Redesigning a three-helix minibinder against a bacterial sulfotransferase, one variant at a time

The target is a sulfotransferase family protein from Rhodobacterales, possibly one domain of it. Enzymes of this family move a sulfate group from a donor molecule onto an acceptor.

Target sequence: MLDESPRICCIGFQKTGTTSLAEALERLGYAVTNINRDVDAALSTPTDDPQAVADRIAIEALKSHHVIQDSPAAFVFQALDRAYPGSKFILTYRPVDKWLKSYEKFFPDENNALRRWMYGVDRFSGNEARYRQVYESQNAAIRSYFADRPQDFMEMDLSGGAGWYDLVNFLGPDLLPRFPHANIGGSKRQTRQYGTGSKTLARRLLKRLAD

The binder is a 72-residue minibinder built from three helices.

Starting binder sequence: MSKEERERAKELFREVLQEFVDNVEEVNATDDEILSILIELFKAFVKKNGHKEDSLEALDDAMEVRRQLIGQ

Computed backbone of the complex, before any changes:
Amino acid sequence: MLDESPRICCIGFQKTGTTSLAEALERLGYAVTNINRDVDAALSTPTDDPQAVADRIAIEALKSHHVIQDSPAAFVFQALDRAYPGSKFILTYRPVDKWLKSYEKFFPDENNALRRWMYGVDRFSGNEARYRQVYESQNAAIRSYFADRPQDFMEMDLSGGAGWYDLVNFLGPDLLPRFPHANIGGSKRQTRQYGTGSKTLARRLLKRLAD
Amino acid sequence: MSKEERERAKELFREVLQEFVDNVEEVNATDDEILSILIELFKAFVKKNGHKEDSLEALDDAMEVRRQLIGQ
Repeated sequence: MLDESPRICCIGFQKTGTTSLAEALERLGYAVTNINRDVDAALSTPTDDPQAVADRIAIEALKSHHVIQDSPAAFVFQALDRAYPGSKFILTYRPVDKWLKSYEKFFPDENNALRRWMYGVDRFSGNEARYRQVYESQNAAIRSYFADRPQDFMEMDLSGGAGWYDLVNFLGPDLLPRFPHANIGGSKRQTRQYGTGSKTLARRLLKRLAD
Repeated sequence: MSKEERERAKELFREVLQEFVDNVEEVNATDDEILSILIELFKAFVKKNGHKEDSLEALDDAMEVRRQLIGQ
């Protein structure tokens, strides 16, 4: 459905603000998907290679969506990077102690095939040390993987409001969706002359907002 | 920011968007320039005002202006 153009991969763990980021991207016009249920269902059947199963599901989902978010995106980012060159990766992150408290509040006893694969234990309750280890080591692996690629990777702490500014700067005009143009005679503003007038108007308006 | 300051900031943003609409034809802005200017205006609002709910409203307002000016 979509061509092989770049994607936006939201690769933060659950409870790091992934829902807020997904809402923002939907309002920017992106089609956003979540593979959580699909991977959980697939891993509920015994498989020799759960990583390959998760990778394939993620790659397939982005054939029809611009954006992938939520678990287990943190574990499939390398496969996505290979399948969709030029994609942008956003790591939503919280300090680990805040993340652990939030996870305990919302999912203390959740037990499914997806979580067992991601964390290697049945549930959060009684296993905080394992969850801490996975969170920290996987986020460190993500940061290491993208260390020299600042055009392709940003980390966001969504606890502050400034993250929106960073997000829009990171995405840039080329990744923001455009509405289709009607190329039939009803088109409103068609001009081949631009530059100085538009720049002057923009500067005036920006000054009003900065005031 | 106080509630009143936040509401004034959103009102100012809408006024700036209206001024853009009122002047865009006279400056012969292309569709690409219209989108770029709207994005910069949105970024400026967020930089100064930072509040998530207000930023979502400002984004909606800017995207409605885009729809108005570039068509459906």

All structures here are models, and every effect on binding is a computed estimate that no experiment has tested. The site centers on a target helix running from Leu201 to Ala210, where leucines alternate with arginines. Around it lie Arg27 and Leu28, the aromatic pair Trp164 and Tyr165, a loop from Gly172 to Pro180, and a corner at Gly195 to Ser198. Helices 1 and 2 of the binder cover the leucine-arginine helix, while helix 3 reaches Arg27 and Trp164. Each variant below was compared with the parent, meaning the best design up to that point.

1. The first variant combined valine 21 to tyrosine in helix 1 with isoleucine 37 to alanine in helix 2. Judged against the parent, its hold on the target was predicted to be looser, so the parent stayed. Val21 had no steady contact with the target, but Ile37 packed against the target's Ala202. Alanine is smaller and probably filled that spot less well. The model could not place this variant reliably, so its new contacts are unknown, and the two mutations cannot be separated.

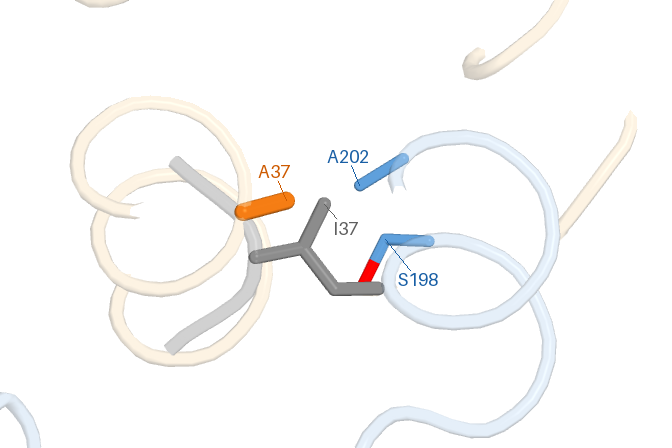
Isoleucine 37 to alanine in the binder, with the old side chain gray, the new one orange and the target's Ser198 and Ala202 blue. Only one of the repeated predictions is pictured each time, with dashes for its possible hydrogen bonds; the discussion ignores those that don't recur across predictions.

2. Leucine 12 to isoleucine, glutamate 33 to aspartate and leucine 69 to glutamate in the binder: likely a much poorer binder than the parent, which was kept. Leu12 had packed on the target's Arg208 and Leu209, and Leu69 had touched nothing steadily. Glu33 had hydrogen-bonded to Ser198 and to the backbone of Gly195, beside Tyr194. Aspartate keeps the charge but is shorter, so it may not have reached as well. No trustworthy pose emerged to check this.

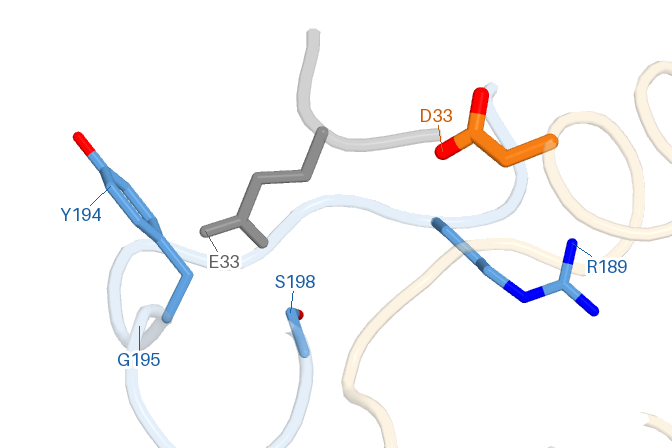
Glutamate 33 to aspartate, with the variant laid onto the parent's pose, near the target's Arg189, Tyr194, Gly195 and Ser198.

3. Next came isoleucine 39 to serine in helix 2 and alanine 62 to valine in helix 3. The model suggested that the pair left affinity for the target higher than before, and the variant became the new parent. Ile39 had packed on the target's Leu176; Ser39 only grazed Pro173, Leu175 and Leu176. Val62 added a light touch on Leu176 where Ala62 had made no steady contact. Elsewhere, the binder's Arg66 gained a hydrogen bond to the backbone of Pro177, while Lys43 lost Tyr165 and Ala44 lost Leu209. Valine's extra greasy surface may have helped, but the pair was not split.

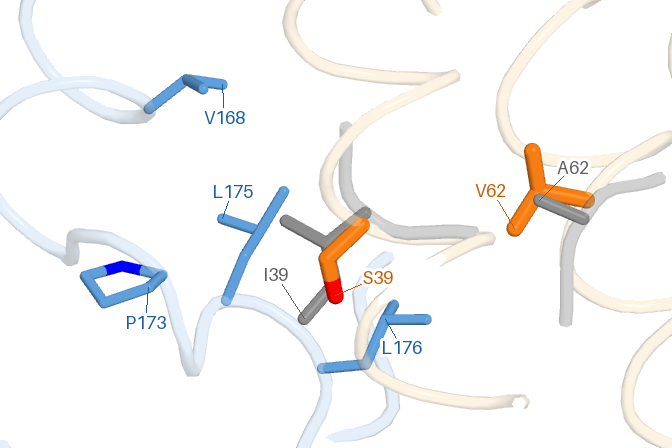
Isoleucine 39 to serine and alanine 62 to valine, near the target's Val168, Pro173, Leu175 and Leu176.

4. Assessed with valine 27 to tyrosine, lysine 48 to isoleucine and arginine 66 to tyrosine, the binder was predicted to underperform the parent by a wide margin, and the parent stayed. Val27 had packed on the target's Gly197 and Ser198. Lys48 had hydrogen-bonded to the backbone of Leu209 and Ala210, and Arg66 to that of Pro177. Isoleucine cannot make a side-chain hydrogen bond, so at least Lys48's was presumably lost. The modeled pose was too uncertain to show more.

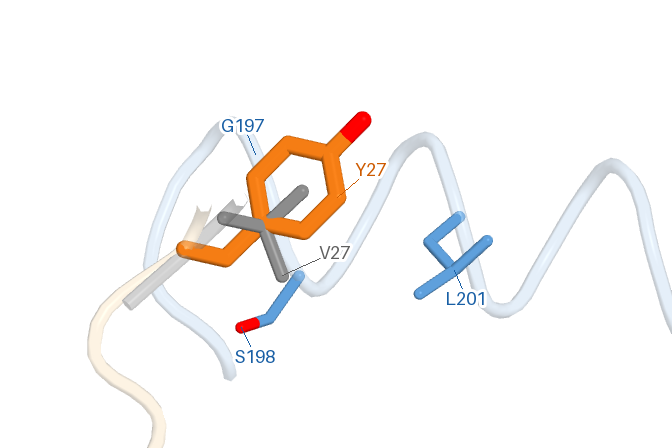
Valine 27 to tyrosine, with the variant laid onto the parent's pose, near the target's Gly197, Ser198 and Leu201.

5. Valine 16 to methionine, glutamate 19 to phenylalanine and alanine 44 to tyrosine were tried together. Judged against the parent, this variant's hold on the target was predicted to be far looser, and it was dropped. Glu19 had formed salt bridges with the target's Arg204 and Arg208, which an uncharged phenylalanine cannot do. Val16 had packed on Leu205, Arg208 and Leu209, and Ala44 had lightly touched Leu206 and Leu209. Losing the charge pairing is a likely part of the cost, though the model gave no dependable pose and the three changes were not separated.

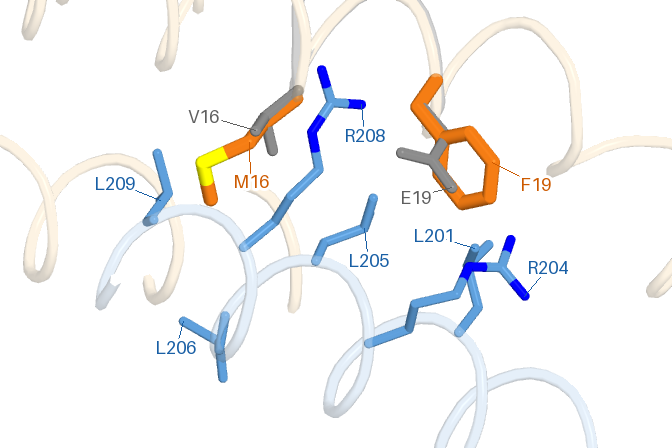
Glutamate 19 to phenylalanine and valine 16 to methionine, with the variant laid onto the parent's pose, near the target's Leu201, Arg204, Leu205, Leu206, Arg208 and Leu209.

6. Asparagine 23 to serine in helix 1, with serine 39 returned to isoleucine in helix 2: likely on par with the parent, which was kept. Ser23 packed on the target's Leu201 just as Asn23 had. Ile39 packed on Leu175 and Leu176 more fully than Ser39, and the binder's Leu12 regained Arg208. That extra contact brought no clear predicted gain, and the modeled contacts do not show why.

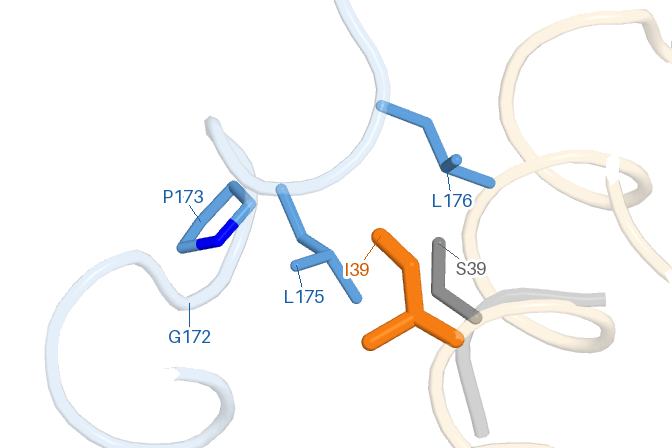
Serine 39 to isoleucine, near the target's Gly172, Pro173, Leu175 and Leu176.

7. Serine 36 to aspartate in helix 2 and leucine 59 to isoleucine in helix 3 came next. The model suggested that they left affinity for the target higher than before, and both were carried forward. Ser36 had packed on the target's Tyr194; Asp36 kept that contact and added a salt bridge with Arg192. Ile59 still packed on Arg27, Leu28 and Trp164, as Leu59 had. The new opposite-charge pair is the likeliest help, though neither mutation was tested alone.

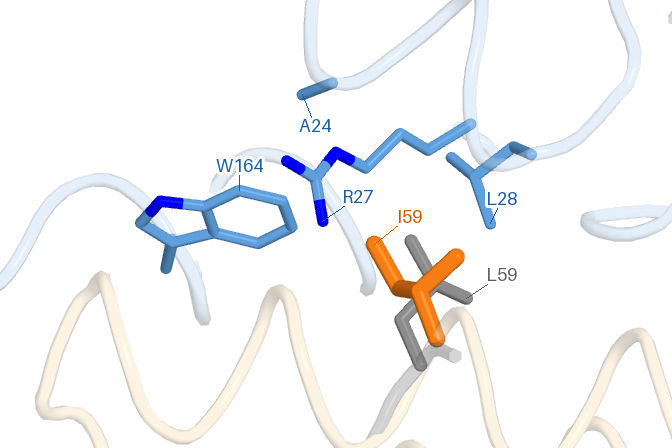
Leucine 59 to isoleucine, near the target's Ala24, Arg27, Leu28 and Trp164.

8. Assessed with valine 24 to alanine, phenylalanine 42 to leucine and glycine 50 to proline, the binder was predicted to outperform the parent, and it became the new one. Ala24 brushed the target's Leu201 as Val24 had. Leu42 kept Leu175 but gave up Val168, and Pro50, in the loop between helices 2 and 3, lightly touched Trp164 as well as Gly161. Val27 lost Ser198, and Ser55 and Ile59 lost their packing on Trp164. On balance the contacts do not explain the gain.

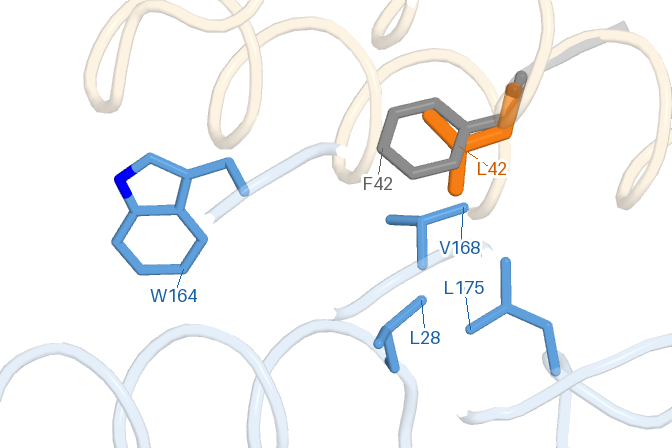
Phenylalanine 42 to leucine, near the target's Leu28, Trp164, Val168 and Leu175.

9. One mutation was tested alone: aspartate 32 to glutamate in helix 2. Judged against the parent, its hold on the target was predicted to be neither firmer nor looser, and the parent stayed. Asp32 had a salt bridge with the target's Arg178 and packed on Arg192; Glu32 formed salt bridges with both. The two acids carry the same charge, which probably matters more here than their difference in length.

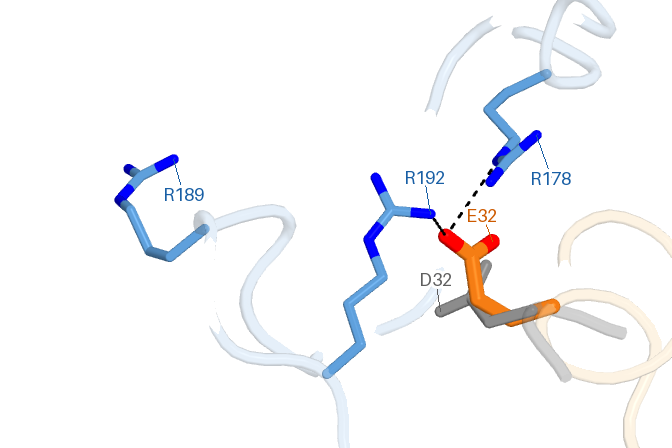
Aspartate 32 to glutamate, near the target's Arg178, Arg189 and Arg192.

10. Phenylalanine 13 to isoleucine, serine 55 to glutamine and arginine 66 to alanine in the binder: likely a far poorer binder than the parent, which was kept. Phe13 had packed on the target's Leu209, Ser55 had grazed Trp164, and Arg66 had hydrogen-bonded to the backbone of Pro177. Alanine has no polar group to replace that last bond, which may be one source of the loss. With no reliable pose, the shares of the three remain unknown.

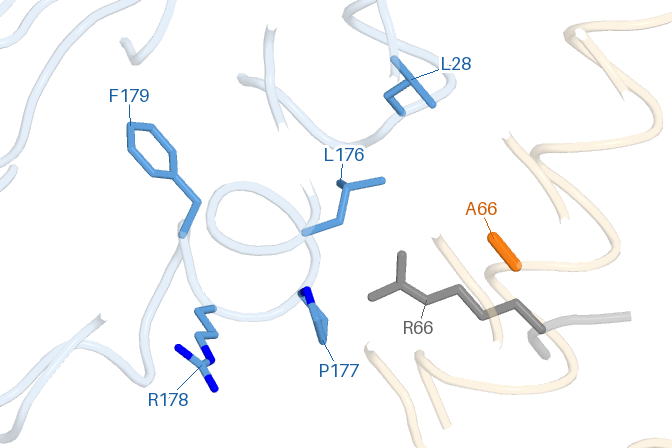
Arginine 66 to alanine, near the target's Leu28, Leu176, Pro177, Arg178 and Phe179.

11. Leucine 35 to alanine and leucine 42 to aspartate both fell in helix 2. The model suggested that they left affinity for the target far lower than before, and the parent stayed. Leu35 had packed on the target's Leu176 and Arg178, and Leu42 on Leu175. Asp42 instead hydrogen-bonded to the backbone of Trp164 and Tyr165, and the whole binder shifted. Asp32 and Asp36 lost their salt bridges with Arg178 and Arg192. A charged group probably suits the greasy spot at Leu175 poorly, though Ala35 may share the blame.

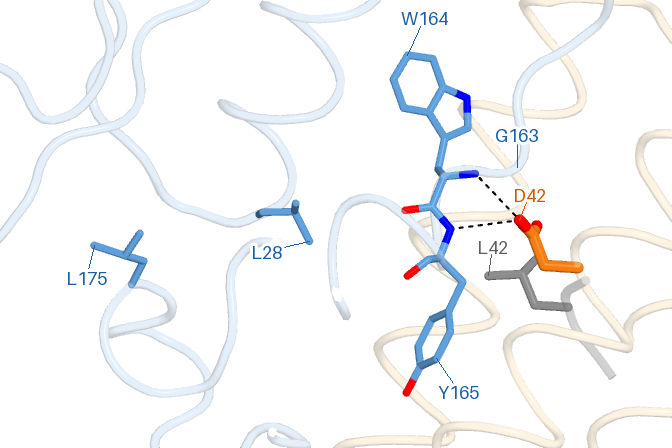
Leucine 42 to aspartate, near the target's Leu28, Gly163, Trp164, Tyr165 and Leu175.

12. Assessed with lysine 48 to methionine and aspartate 60 to glutamine, the binder was predicted to underperform the parent badly, and neither mutation was kept. Met48 still packed on the target's Leu209 and Ala210 but lost Lys48's hydrogen bonds to their backbone. Gln60 only skimmed Arg27, where Asp60 had formed a salt bridge. Swapping charged groups for neutral ones is the probable problem, with the split between them unresolved.

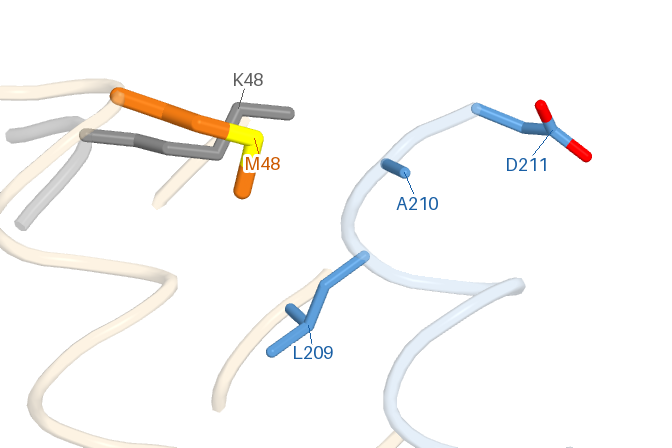
Lysine 48 to methionine, near the target's Leu209, Ala210 and Asp211.

13. Serine 55 to threonine, in helix 3, was another mutation tested alone. Judged against the parent, its hold on the target was predicted to be firmer, and it was carried forward. Ser55 had only grazed the target's Trp164, whereas Thr55 packed on it, plausibly thanks to its extra methyl group. Nearby, Leu56 gained contact with Glu23 and Ile59 with Ala24, and Asp32 gained a salt bridge with Arg192. Here the predicted gain belongs to a single change.

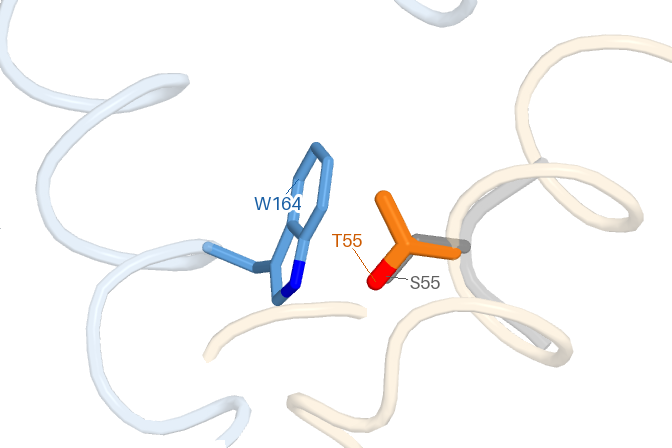
Serine 55 to threonine, beside the target's Trp164.

14. Glutamate 15 to proline and alanine 24 to glycine, both in helix 1: likely a far poorer binder than the parent, which was kept. Glu15 had formed a salt bridge with the target's Arg208, while Pro15 scarcely met it. Gly24 touched Leu201 as lightly as Ala24 had. The lost charge pairing is a likely contributor, although the two mutations were not tested apart.

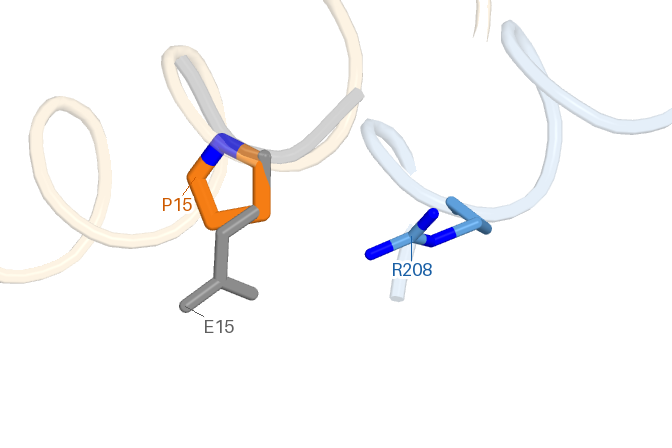
Glutamate 15 to proline, near the target's Arg208.

15. This variant joined leucine 38 to phenylalanine, leucine 41 to isoleucine and proline 50 to glutamate. The model suggested that they left affinity for the target far lower than before, and the parent stayed. Leu41 had packed on the target's Leu205, Leu206 and Leu209; Ile41 kept only Leu209. Phe38 met Leu176 more weakly than Leu38 had, despite its size. Glu50 gained a hydrogen bond to the backbone of Gly163 and packed on Tyr165. The shrunken greasy contact probably outweighed that gain.

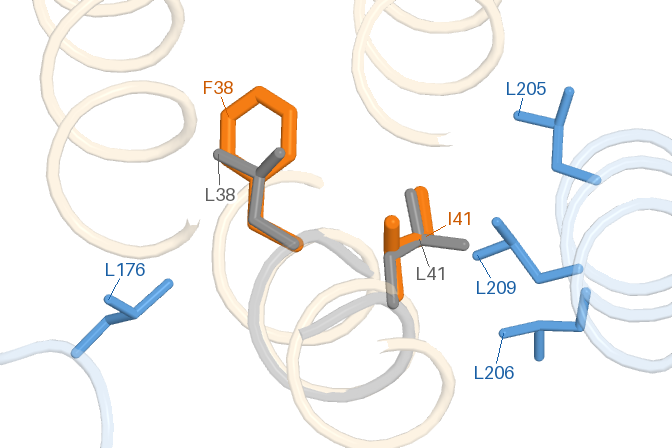
Leucine 41 to isoleucine and leucine 38 to phenylalanine, near the target's Leu176, Leu205, Leu206 and Leu209.

16. Assessed with lysine 47 to leucine and leucine 56 to aspartate, the binder was predicted to underperform the parent by a large margin, and the parent stayed. Leu47 kept the target's Tyr165 and added Val168. Leu56 had packed on Glu23, Ala24 and Arg27; Asp56 held only Arg27, now with a salt bridge. An acid is a poor neighbor for Glu23, which may be why the new bridge did not pay off, but Leu47 cannot be ruled out as a cause.

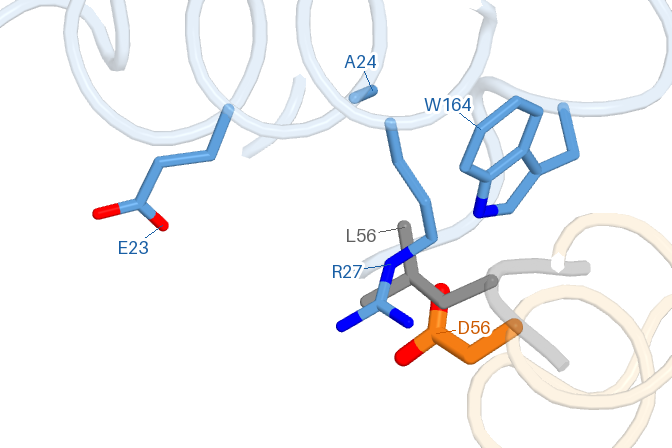
Leucine 56 to aspartate, near the target's Glu23, Ala24, Arg27 and Trp164.

The best design overall was therefore the variant with threonine 55, which also carried serine 39, valine 62, aspartate 36, isoleucine 59, alanine 24, leucine 42 and proline 50. It was predicted to bind far better than the starting design.

Final binder sequence: MSKEERERAKELFREVLQEFVDNAEEVNATDDEILDILSELLKAFVKKNPHKEDTLEAIDDVMEVRRQLIGQ

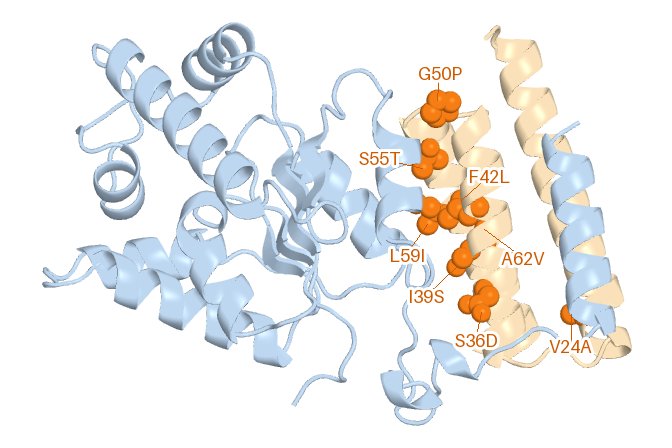
The whole final complex, with the target pale blue, the binder pale orange and the side chains that differ from the start shown as orange spheres.

What does this target want from a binder? The predictions favor acids facing its arginines: Glu15 against Arg208, Glu19 against Arg204 and Arg208, Asp32 and Asp36 against Arg178 and Arg192, and Asp60 against Arg27. At position 32, aspartate and glutamate looked interchangeable. At 33, glutamate is the safer choice near Gly195 and Ser198, though its shorter cousin was tested only in company.

Between the arginines, the target's leucines call for greasy side chains. Phe13, Val16, Phe20 and Leu41 cover Leu201 to Leu209, while Leu35, Leu38, Leu42 and Val62 cover Leu175 and Leu176. Position 39 seems tolerant, since serine and isoleucine fared alike there when asparagine 23 also changed. Leu56 and Ile59 suit the patch around Ala24 and Arg27, and threonine at 55 has the clearest support, against Trp164.

Lys48 and Arg66 appear worth keeping for their hydrogen bonds to the target's backbone. The predictions advise against neutral replacements for these charged residues, and against acids at greasy positions such as 42 and 56. Most of those warnings come from variants with several mutations, so single changes would be the natural next test.